# Design review: a minibinder for a Streptomyces anti-sigma factor antagonist

The target is an anti-sigma factor antagonist from Streptomyces.

Target sequence: MVDRVLVVAVHGEIDHDVQDVLSQAMLTDDGRTQPRIVADLSGVTFMDSSGINVLVTVHRRVNAAQGWLRIAGAQEAVVRLLNMVGIDEIIDCHPPSNRPSNT

Starting binder: SEILRRVGERRGVDVADMPRTEEEYEFYRRLFALVERRMRRVMREYREAGREGTPEYRHVRRVFTNLLEYLEGYIVLYRVAQALQ

In silico complex, binder last:
């Protein structure tokens, strides 16, 4: 059983122009079952509905294959947008690398 | 089918990505309802704050409307596919 996690690091603005490239990067078919994907949004400065549509489509497709998609490192503006529309209720969103203080 | 393709084009969604099971269809239905409730609340908050004239309001509103259209498109595609069986 393969335990590898695919990390897709995204930079800049996510809009309609990059929708297909982003989708292809996350849905790379390398023969794996149970895809496990982390979308690293730490470099993302702007997102519109095109980016959200990709996240929803990828989430649905990887869950159908009994995998998962998680969002990591999203900046404040992007986190606010995702929470506002309700994506945080369906896709696991890990906050920016905000390590808790070790006592 | 030609009917499904025409519906997908009209709705701006890809037939190749449509839900194929009742479970996947229910995912889109539940997400649509969630997003619609969030839109109503958020738009009301902007209105009550007098912020409906701002660029951020226009961006947020467009994100909501485009997302709802996307989700509805797949909901409709599934319903049409079921009716064609």
């Amino acid at each position: 059983m393969v335990d590898r996690v695919l990390v897709v690091a995204v930079h800049g603005e996510i809009d309609h122009d990059v929708q297909d490239v982003l989708s292809q990067a996350m849905l790379t078919d390398d023969g794996r079952t149970q895809p496990r994907i982390v979308a690293d949004l730490s470099g993302v400065t702007f997102m519109d509905s095109s980016g959200i549509n990709v996240l929803v489509t990828v989430h649905r497709r990887v869950n159908a294959a009994q995998g998962w998609l998680r969002i990591a490192g999203a900046q404040e503006a992007v986190v606010r947008l995702l929470n506002m529309v309700g994506i945080d209720e369906i896709i696991d969103c890990h906050p920016p690398s905000n390590r808790p203080s070790n006592t | 089918s030609e009917i499904l393709r025409r519906v997908g084009e009209r709705r701006g969604v890809d037939v190749a990505d449509m839900p194929r099971t009742e479970e996947e269809y229910e995912f889109y239905r539940r997400l649509f309802a969630l997003v619609e409730r969030r839109m109503r609340r958020v738009m009301r908050e902007y209105r009550e704050a007098g912020r409906e004239g701002t660029p951020e309001y226009r961006h947020v509103r467009r994100v909501f409307t485009n997302l709802l259209e996307y989700l509805e498109g797949y909901i409709v595609l599934y319903r049409v596919a079921q009716a064609l069986q």

Every structure and binding effect described here is a computed prediction, not a measurement.

## 1. Met18Asp, Leu34Phe, His59Val, Phe64Val

After Met18Asp, Leu34Phe, His59Val and Phe64Val, the binder shows a large predicted loss in affinity relative to its parent, the starting design. In the parent, Met18 grazes target Arg60, Leu34 rests on target Gly86 and Glu89, His59 engages target Phe46 to Asp48, and Phe64 covers target Met84 and Val85. The mutant cannot be placed reliably, so the cause is unresolved. The parent stays.

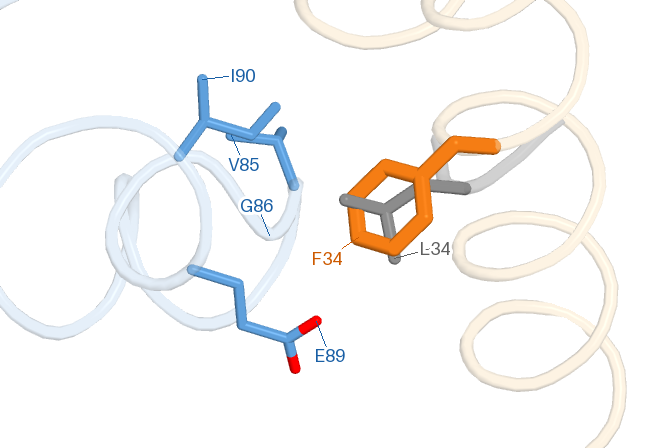
Leu34Phe, old side chain in gray and new in orange, with target Val85, Gly86, Glu89 and Ile90 in blue. Here and below, any dashes link polar atoms that lie close in one sampled model; the discussion ignores those that don't recur across predictions.

## 2. Tyr28Asp, Arg38Tyr

The Tyr28Asp, Arg38Tyr mutant is predicted to bind far worse and is dropped. Asp28 forms a salt bridge with target Arg60, but binder Glu24 loses its own, suggesting that the acids compete. Tyr38 hydrogen-bonds to target Glu89, giving up arginine's salt bridge there and its bond to the backbone of target Asn83.

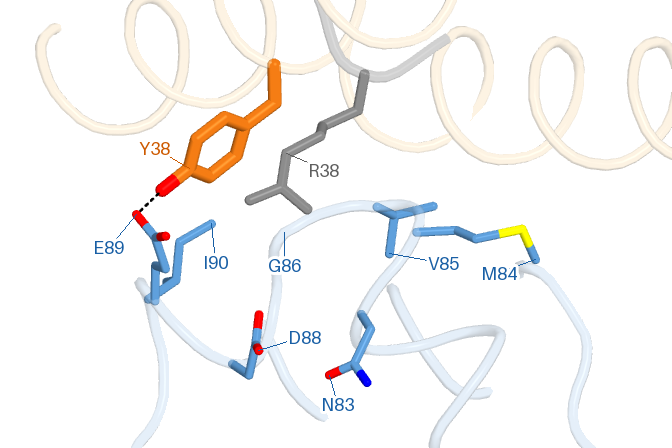
Arg38Tyr beside target Asn83, Val85, Gly86 and Glu89.

## 3. Arg38Leu, His59Asn

With Arg38Leu and His59Asn, the modelled grip loosens sharply, and the parent stays. Leu38 touches only target Val85 and cannot replace arginine's polar bonds. Asn59 leaves target Phe46, Asp48 and the Met47 backbone, while neighbouring binder Val63 loses target Asp48 and Ser49. Either change could account for the loss.

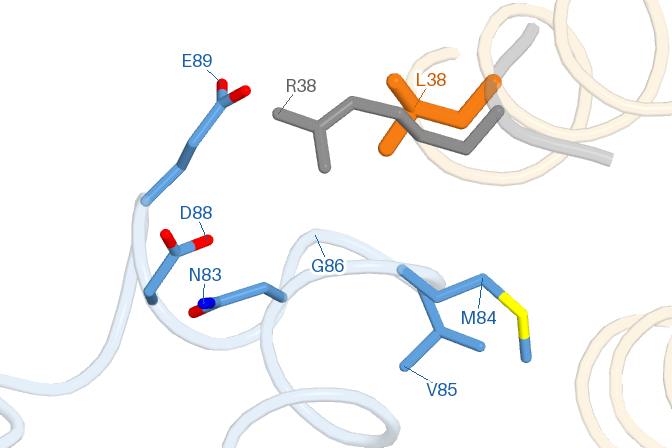
Arg38Leu beside target Asn83, Val85 and Glu89.

## 4. Val63Tyr, Tyr70Glu

Judged against the parent, Val63Tyr with Tyr70Glu confers greatly diminished predicted binding, and neither is kept. Val63 sits against target Asp48, Ser49 and Leu81, where tyrosine may be too bulky. Glu70 removes a ring that lies on target Asn53 and hydrogen-bonds to target Thr57. Without a dependable model of the mutant complex, both explanations are tentative.

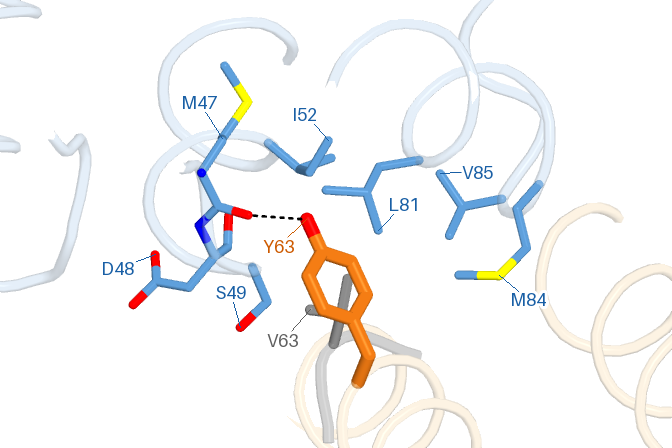
Val63Tyr among target Asp48, Ser49 and Leu81.

## 5. Arg51Leu, Thr65Ile

After Arg51Leu and Thr65Ile, the binder shows a predicted gain in affinity and becomes the parent. Neither position 51, in a loop, nor position 65, in helix 3, steadily touches the target before or after. The contacts do not explain the gain.

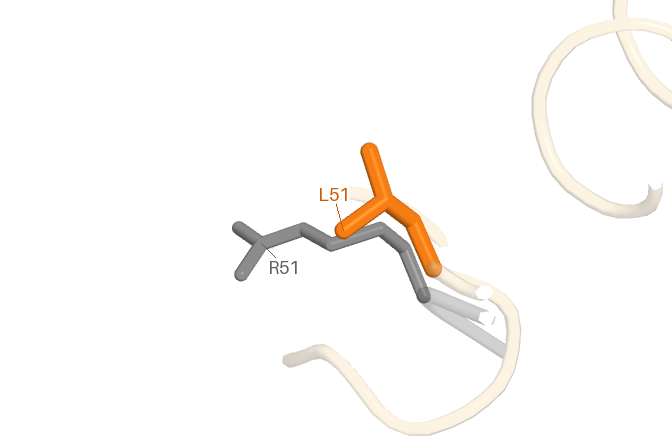
Arg51Leu, with no target residue close enough to draw.

## 6. Glu24Arg, Val60Leu

The Glu24Arg, Val60Leu mutant is predicted to bind far worse and is discarded. Arg24 puts a positive charge beside target Arg60, where glutamate makes a salt bridge, so repulsion is a likely cause. Leu60 still meets target Met84, but it cannot be cleared of blame: on the same helix, binder Glu56 loses its salt bridge to target Arg80.

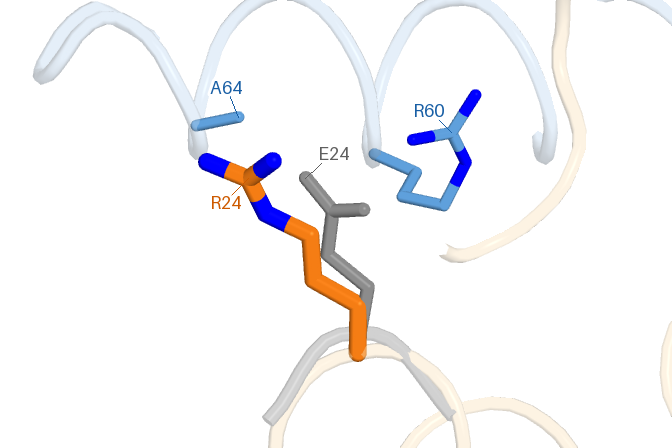
Glu24Arg beside target Arg60 and Ala64.

## 7. Phe27Asp, Tyr28Ala

The computed grip of the Phe27Asp, Tyr28Ala mutant loosens greatly, so the parent stands. Phe27 spans target Val56, His59, Arg60 and Ile90, while Tyr28 lies against target Arg60 and hydrogen-bonds to it. Neither replacement holds a contact, and the salt bridge from binder Glu24 also goes. This patch probably needs aromatic cover.

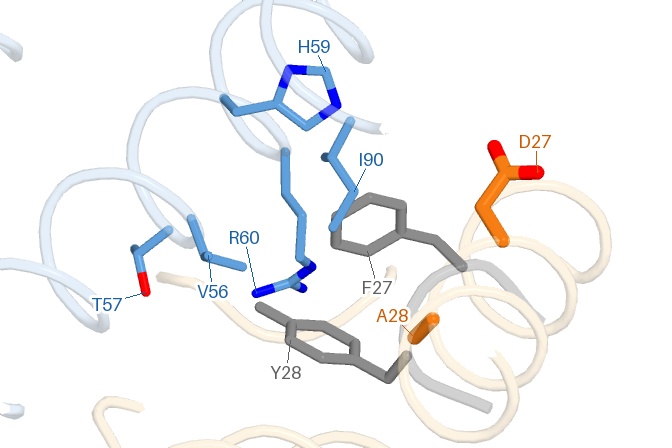
Phe27Asp and Tyr28Ala facing target Val56, His59, Arg60 and Ile90.

## 8. Phe27Trp, Leu34Phe

Against the parent, Phe27Trp with Leu34Phe confers diminished predicted binding and is set aside. Trp27 retains target Val56, His59 and Arg60 but loses target Ile90, which Phe34 picks up. Binder Phe64 and Leu67 come off target Met84 and Val85, respectively. The larger side chains may shift how helix 3 sits.

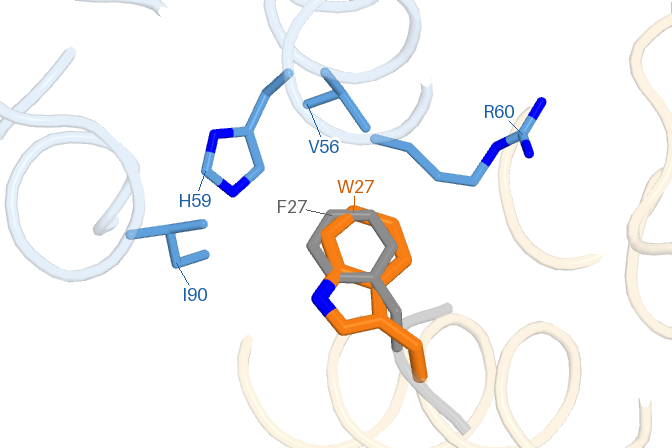
Phe27Trp against target Val56, His59, Arg60 and Ile90.

## 9. Tyr28Ala, Tyr70Phe

After Tyr28Ala and Tyr70Phe, the binder shows a predicted loss in affinity, and the parent remains. Ala28 no longer reaches target Arg60. Phe70 loses the hydrogen bond to target Thr57 but lies on target Ser49, Ser50 and Asn53. The loss is milder than in mutant 7, which also has Ala28, suggesting that Phe27Asp adds to the damage there.

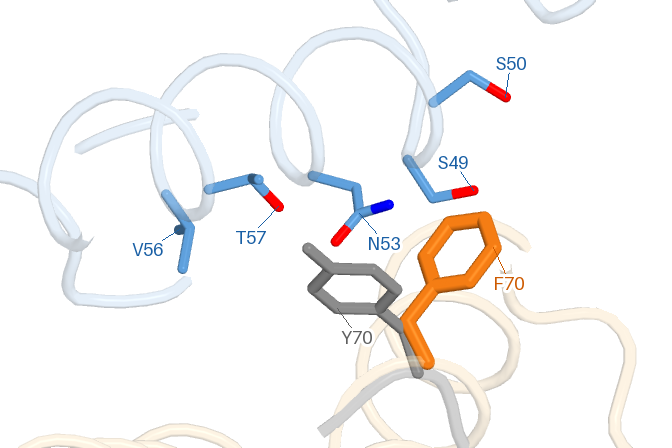
Tyr70Phe near target Ser49, Ser50, Asn53 and Thr57.

## 10. Met18Leu, Phe27His

The Met18Leu, Phe27His mutant is expected to bind far worse and is dropped. Its position on the target is uncertain. Since Met18 only brushes target Arg60, the likelier cause is the binder's new histidine, a smaller, more polar ring than phenylalanine for covering target Val56 and Ile90.

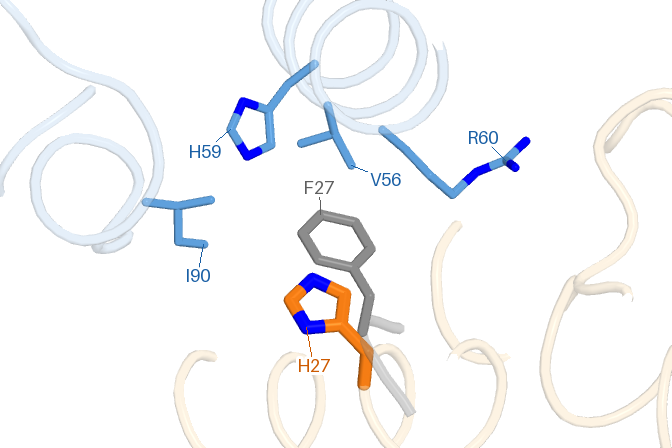
Phe27His beside target Val56, His59, Arg60 and Ile90.

## 11. Met18Tyr, Glu24Asp, Leu67His, Tyr70Asn

With Met18Tyr, Glu24Asp, Leu67His and Tyr70Asn, the predicted grip loosens sharply, and none is kept. Tyr18 makes no lasting contact. Asp24 preserves the salt bridge to target Arg60, but binder Asp17 and Tyr28 let go of that arginine. His67 keeps target Ile52 and loses target Val85, while Asn70 keeps target Asn53 and loses target Thr57. Several local losses may add up.

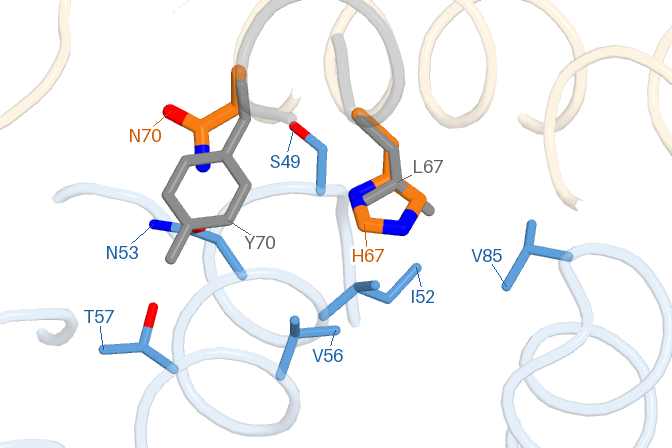
Leu67His and Tyr70Asn with target Ile52, Asn53, Thr57 and Val85.

## 12. Arg38Asn, Leu71Met

Judged against the parent, Arg38Asn with Leu71Met confers improved predicted binding, and both carry forward. Asn38 gives up salt bridges to target Asp88 and Glu89 and hydrogen-bonds to the target backbone at Val85 instead of Asn83. Those salt bridges therefore appear dispensable. Met71 has no steady contact, whereas leucine grazes target Val56. Binder Asn66, Leu67 and Tyr70 also gain contact with target Ser49, though neither change can be credited alone.

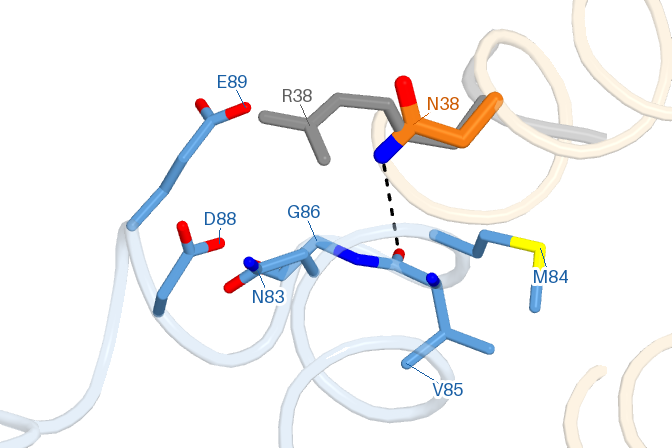
Arg38Asn beside target Asn83, Val85, Asp88 and Glu89.

## 13. Arg11His, Asp17Asn, Phe32Arg, His59Phe

After Arg11His, Asp17Asn, Phe32Arg and His59Phe, the binder shows a computed gain in affinity and becomes the parent. Positions 11 and 32 stay off the interface. Asn17 trades a salt bridge with target Arg61 for contact with target Thr57, retaining its backbone bond to target Arg60. Phe59 loses the bond to target Met47 but adds target Leu81 to Phe46 and Asp48. That hydrophobic packing may contribute, although it is not tested separately.

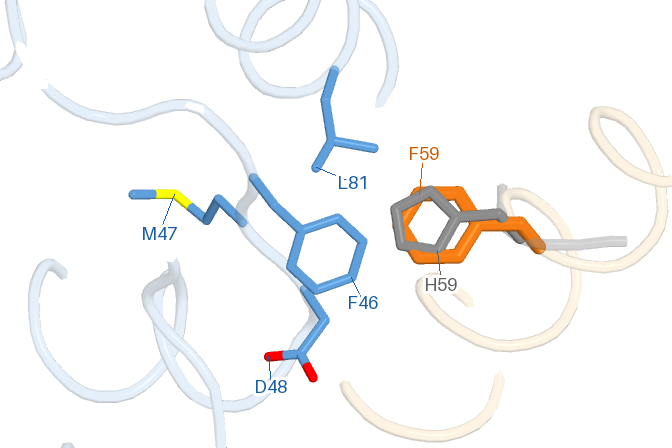
His59Phe among target Phe46, Met47, Asp48 and Leu81.

## 14. Asn38Leu, Phe59Tyr

The Asn38Leu, Phe59Tyr mutant is predicted to bind far worse, leaving the parent in place. Leu38 touches target Val85 but cannot hydrogen-bond to its backbone. Tyr59 keeps target Phe46 and bonds to the Met47 backbone, yet loses target Asp48 and Leu81. Leu38 also accompanies the large loss in mutant 3, but position 59 changes both times, so the effects remain entangled.

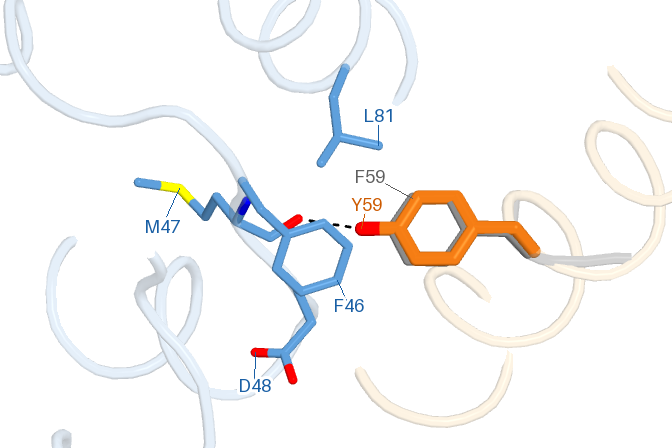
Phe59Tyr among target Phe46, Met47, Asp48 and Leu81.

## 15. Tyr28Phe, Leu67Phe

The modelled grip of the Tyr28Phe, Leu67Phe mutant neither tightens nor loosens appreciably, and the parent is retained. Phe28 still lies on target Arg60, suggesting that the ring matters more than the hydroxyl. Phe67 keeps target Ile52 and Val85 and exchanges target Ser49 for Asn53 and Val56. Losses elsewhere, including binder Phe59 leaving target Leu81, may offset the added packing.

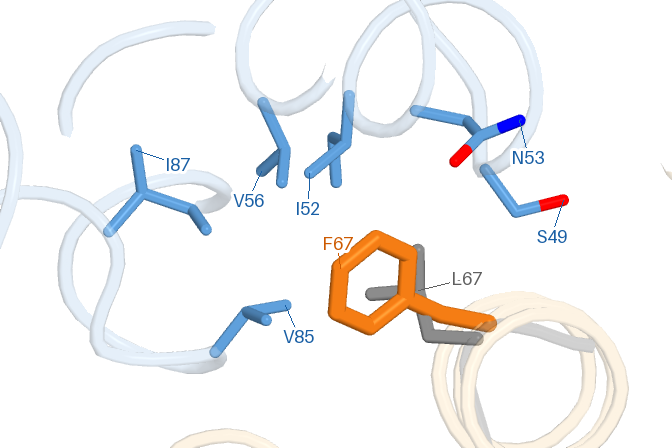
Leu67Phe among target Ile52, Asn53, Val56 and Val85.

## 16. Val42Gly, Phe59Glu, Asn66Ala, Met71Leu

Relative to the parent, Val42Gly, Phe59Glu, Asn66Ala and Met71Leu confer much weaker predicted binding and are discarded. Gly42 loses target Met84 and may destabilize helix 2. Glu59 loses the ring's contacts, perhaps repelled by target Asp48. Ala66 gives up the hydrogen bond to target Ser49, while Leu71 loses only a glancing touch on target Asn53.

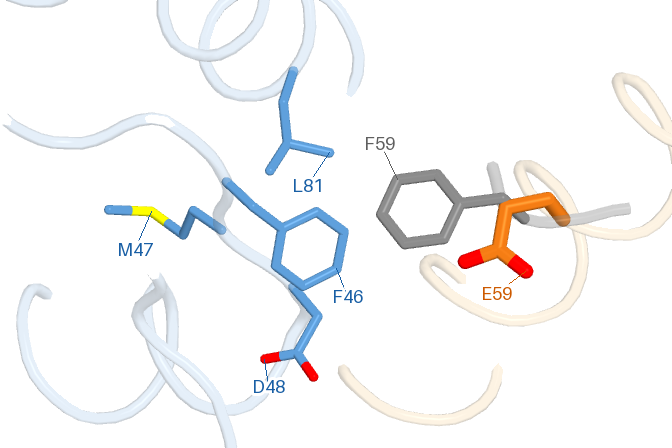
Phe59Glu near target Phe46, Asp48 and Leu81.

## 17. Gly8Ala, Tyr70Phe

After Gly8Ala and Tyr70Phe, predicted affinity is roughly level with the parent, which stays. Position 8 has no steady target contact. Phe70 loses a hydrogen bond to target Ser49 but still rests on it and on target Asn53. The hydroxyl seems optional, which points toward Tyr28Ala as the liability in mutant 9, although the parents differ.

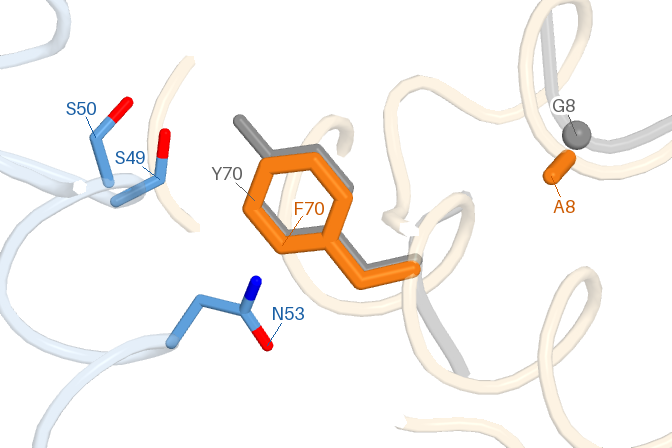
Tyr70Phe and Gly8Ala, with target Ser49, Ser50 and Asn53.

## 18. Phe27Val, Leu34Arg

The Phe27Val, Leu34Arg mutant is computed to bind far worse and is dropped. Arg34 stays on target Gly86 and Glu89 and adds a salt bridge to the latter. Val27, however, loses the whole target patch of Val56, His59, Arg60 and Ile90. Hydrophobic character without the ring's reach is apparently insufficient.

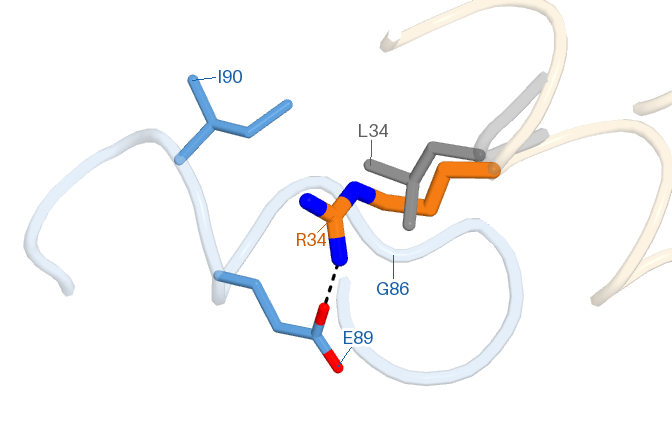
Leu34Arg beside target Gly86, Glu89 and Ile90.

## 19. Leu31Phe, Glu56Asp

With Leu31Phe and Glu56Asp, the predicted grip is about unchanged, and the parent stays. Phe31 keeps target Val56 and extends to target Ile87 and Ile90, while Asp56 preserves the salt bridge to target Arg80. Binder Tyr70 loses its hydrogen bond to target Ser49. Both changes seem tolerated, but the extra packing brings no net benefit.

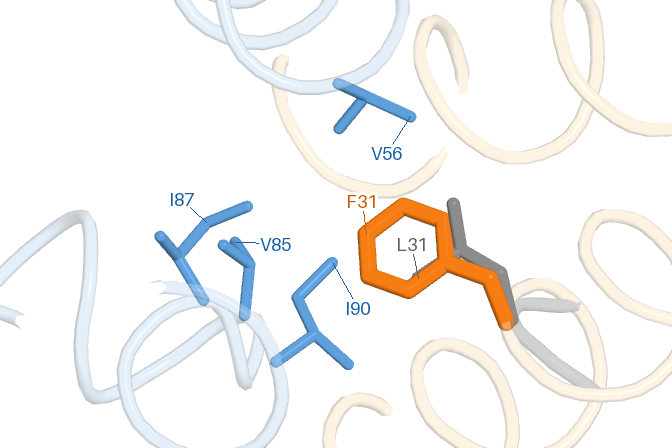
Leu31Phe among target Val56, Ile87 and Ile90.

## The final design and what the target wants

Mutant 13 is the best design, with far stronger predicted binding than the start. It carries Arg11His, Asp17Asn, Phe32Arg, Arg38Asn, Arg51Leu, His59Phe, Thr65Ile and Leu71Met.

Final binder: SEILRRVGERHGVDVANMPRTEEEYEFYRRLRALVERNMRRVMREYREAGLEGTPEYRFVRRVFINLLEYMEGYIVLYRVAQALQ

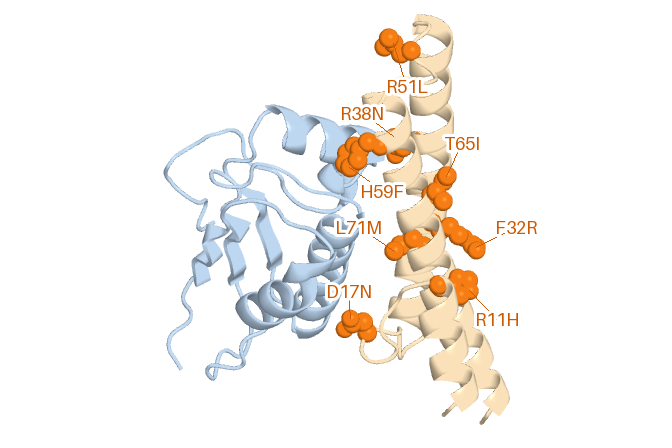
The final complex, with the target pale blue, the binder pale orange and side chains that differ from the start as orange spheres.

Every mutant combines changes, so preferences at single positions are inferences. Around target Arg60, the predictions favor an acid at binder position 24, phenylalanine at 27, and tyrosine or phenylalanine at 28. Phe27, which also covers target Val56 and Ile90, is especially well supported, since every mutant replacing it fares worse.

Along target Met84 to Glu89, they favor retaining binder Leu34, Val42, Val60 and Phe64, with asparagine at 38 to bond to the target backbone. On helix 3, they favor an acid at 56 for target Arg80, phenylalanine at 59 against target Phe46 and Leu81, and Val63 and Asn66 beside target Ser49. Leucine or phenylalanine suits binder positions 31 and 67, and tyrosine or phenylalanine suits 70.

The predictions argue against a positive charge at binder position 24, small or polar replacements at 27 and 28, leucine or tyrosine at 38, and polar substitutes for Phe59 or Leu67. They also favor preserving the aromatic contacts around target Arg60 over trading them for new salt bridges.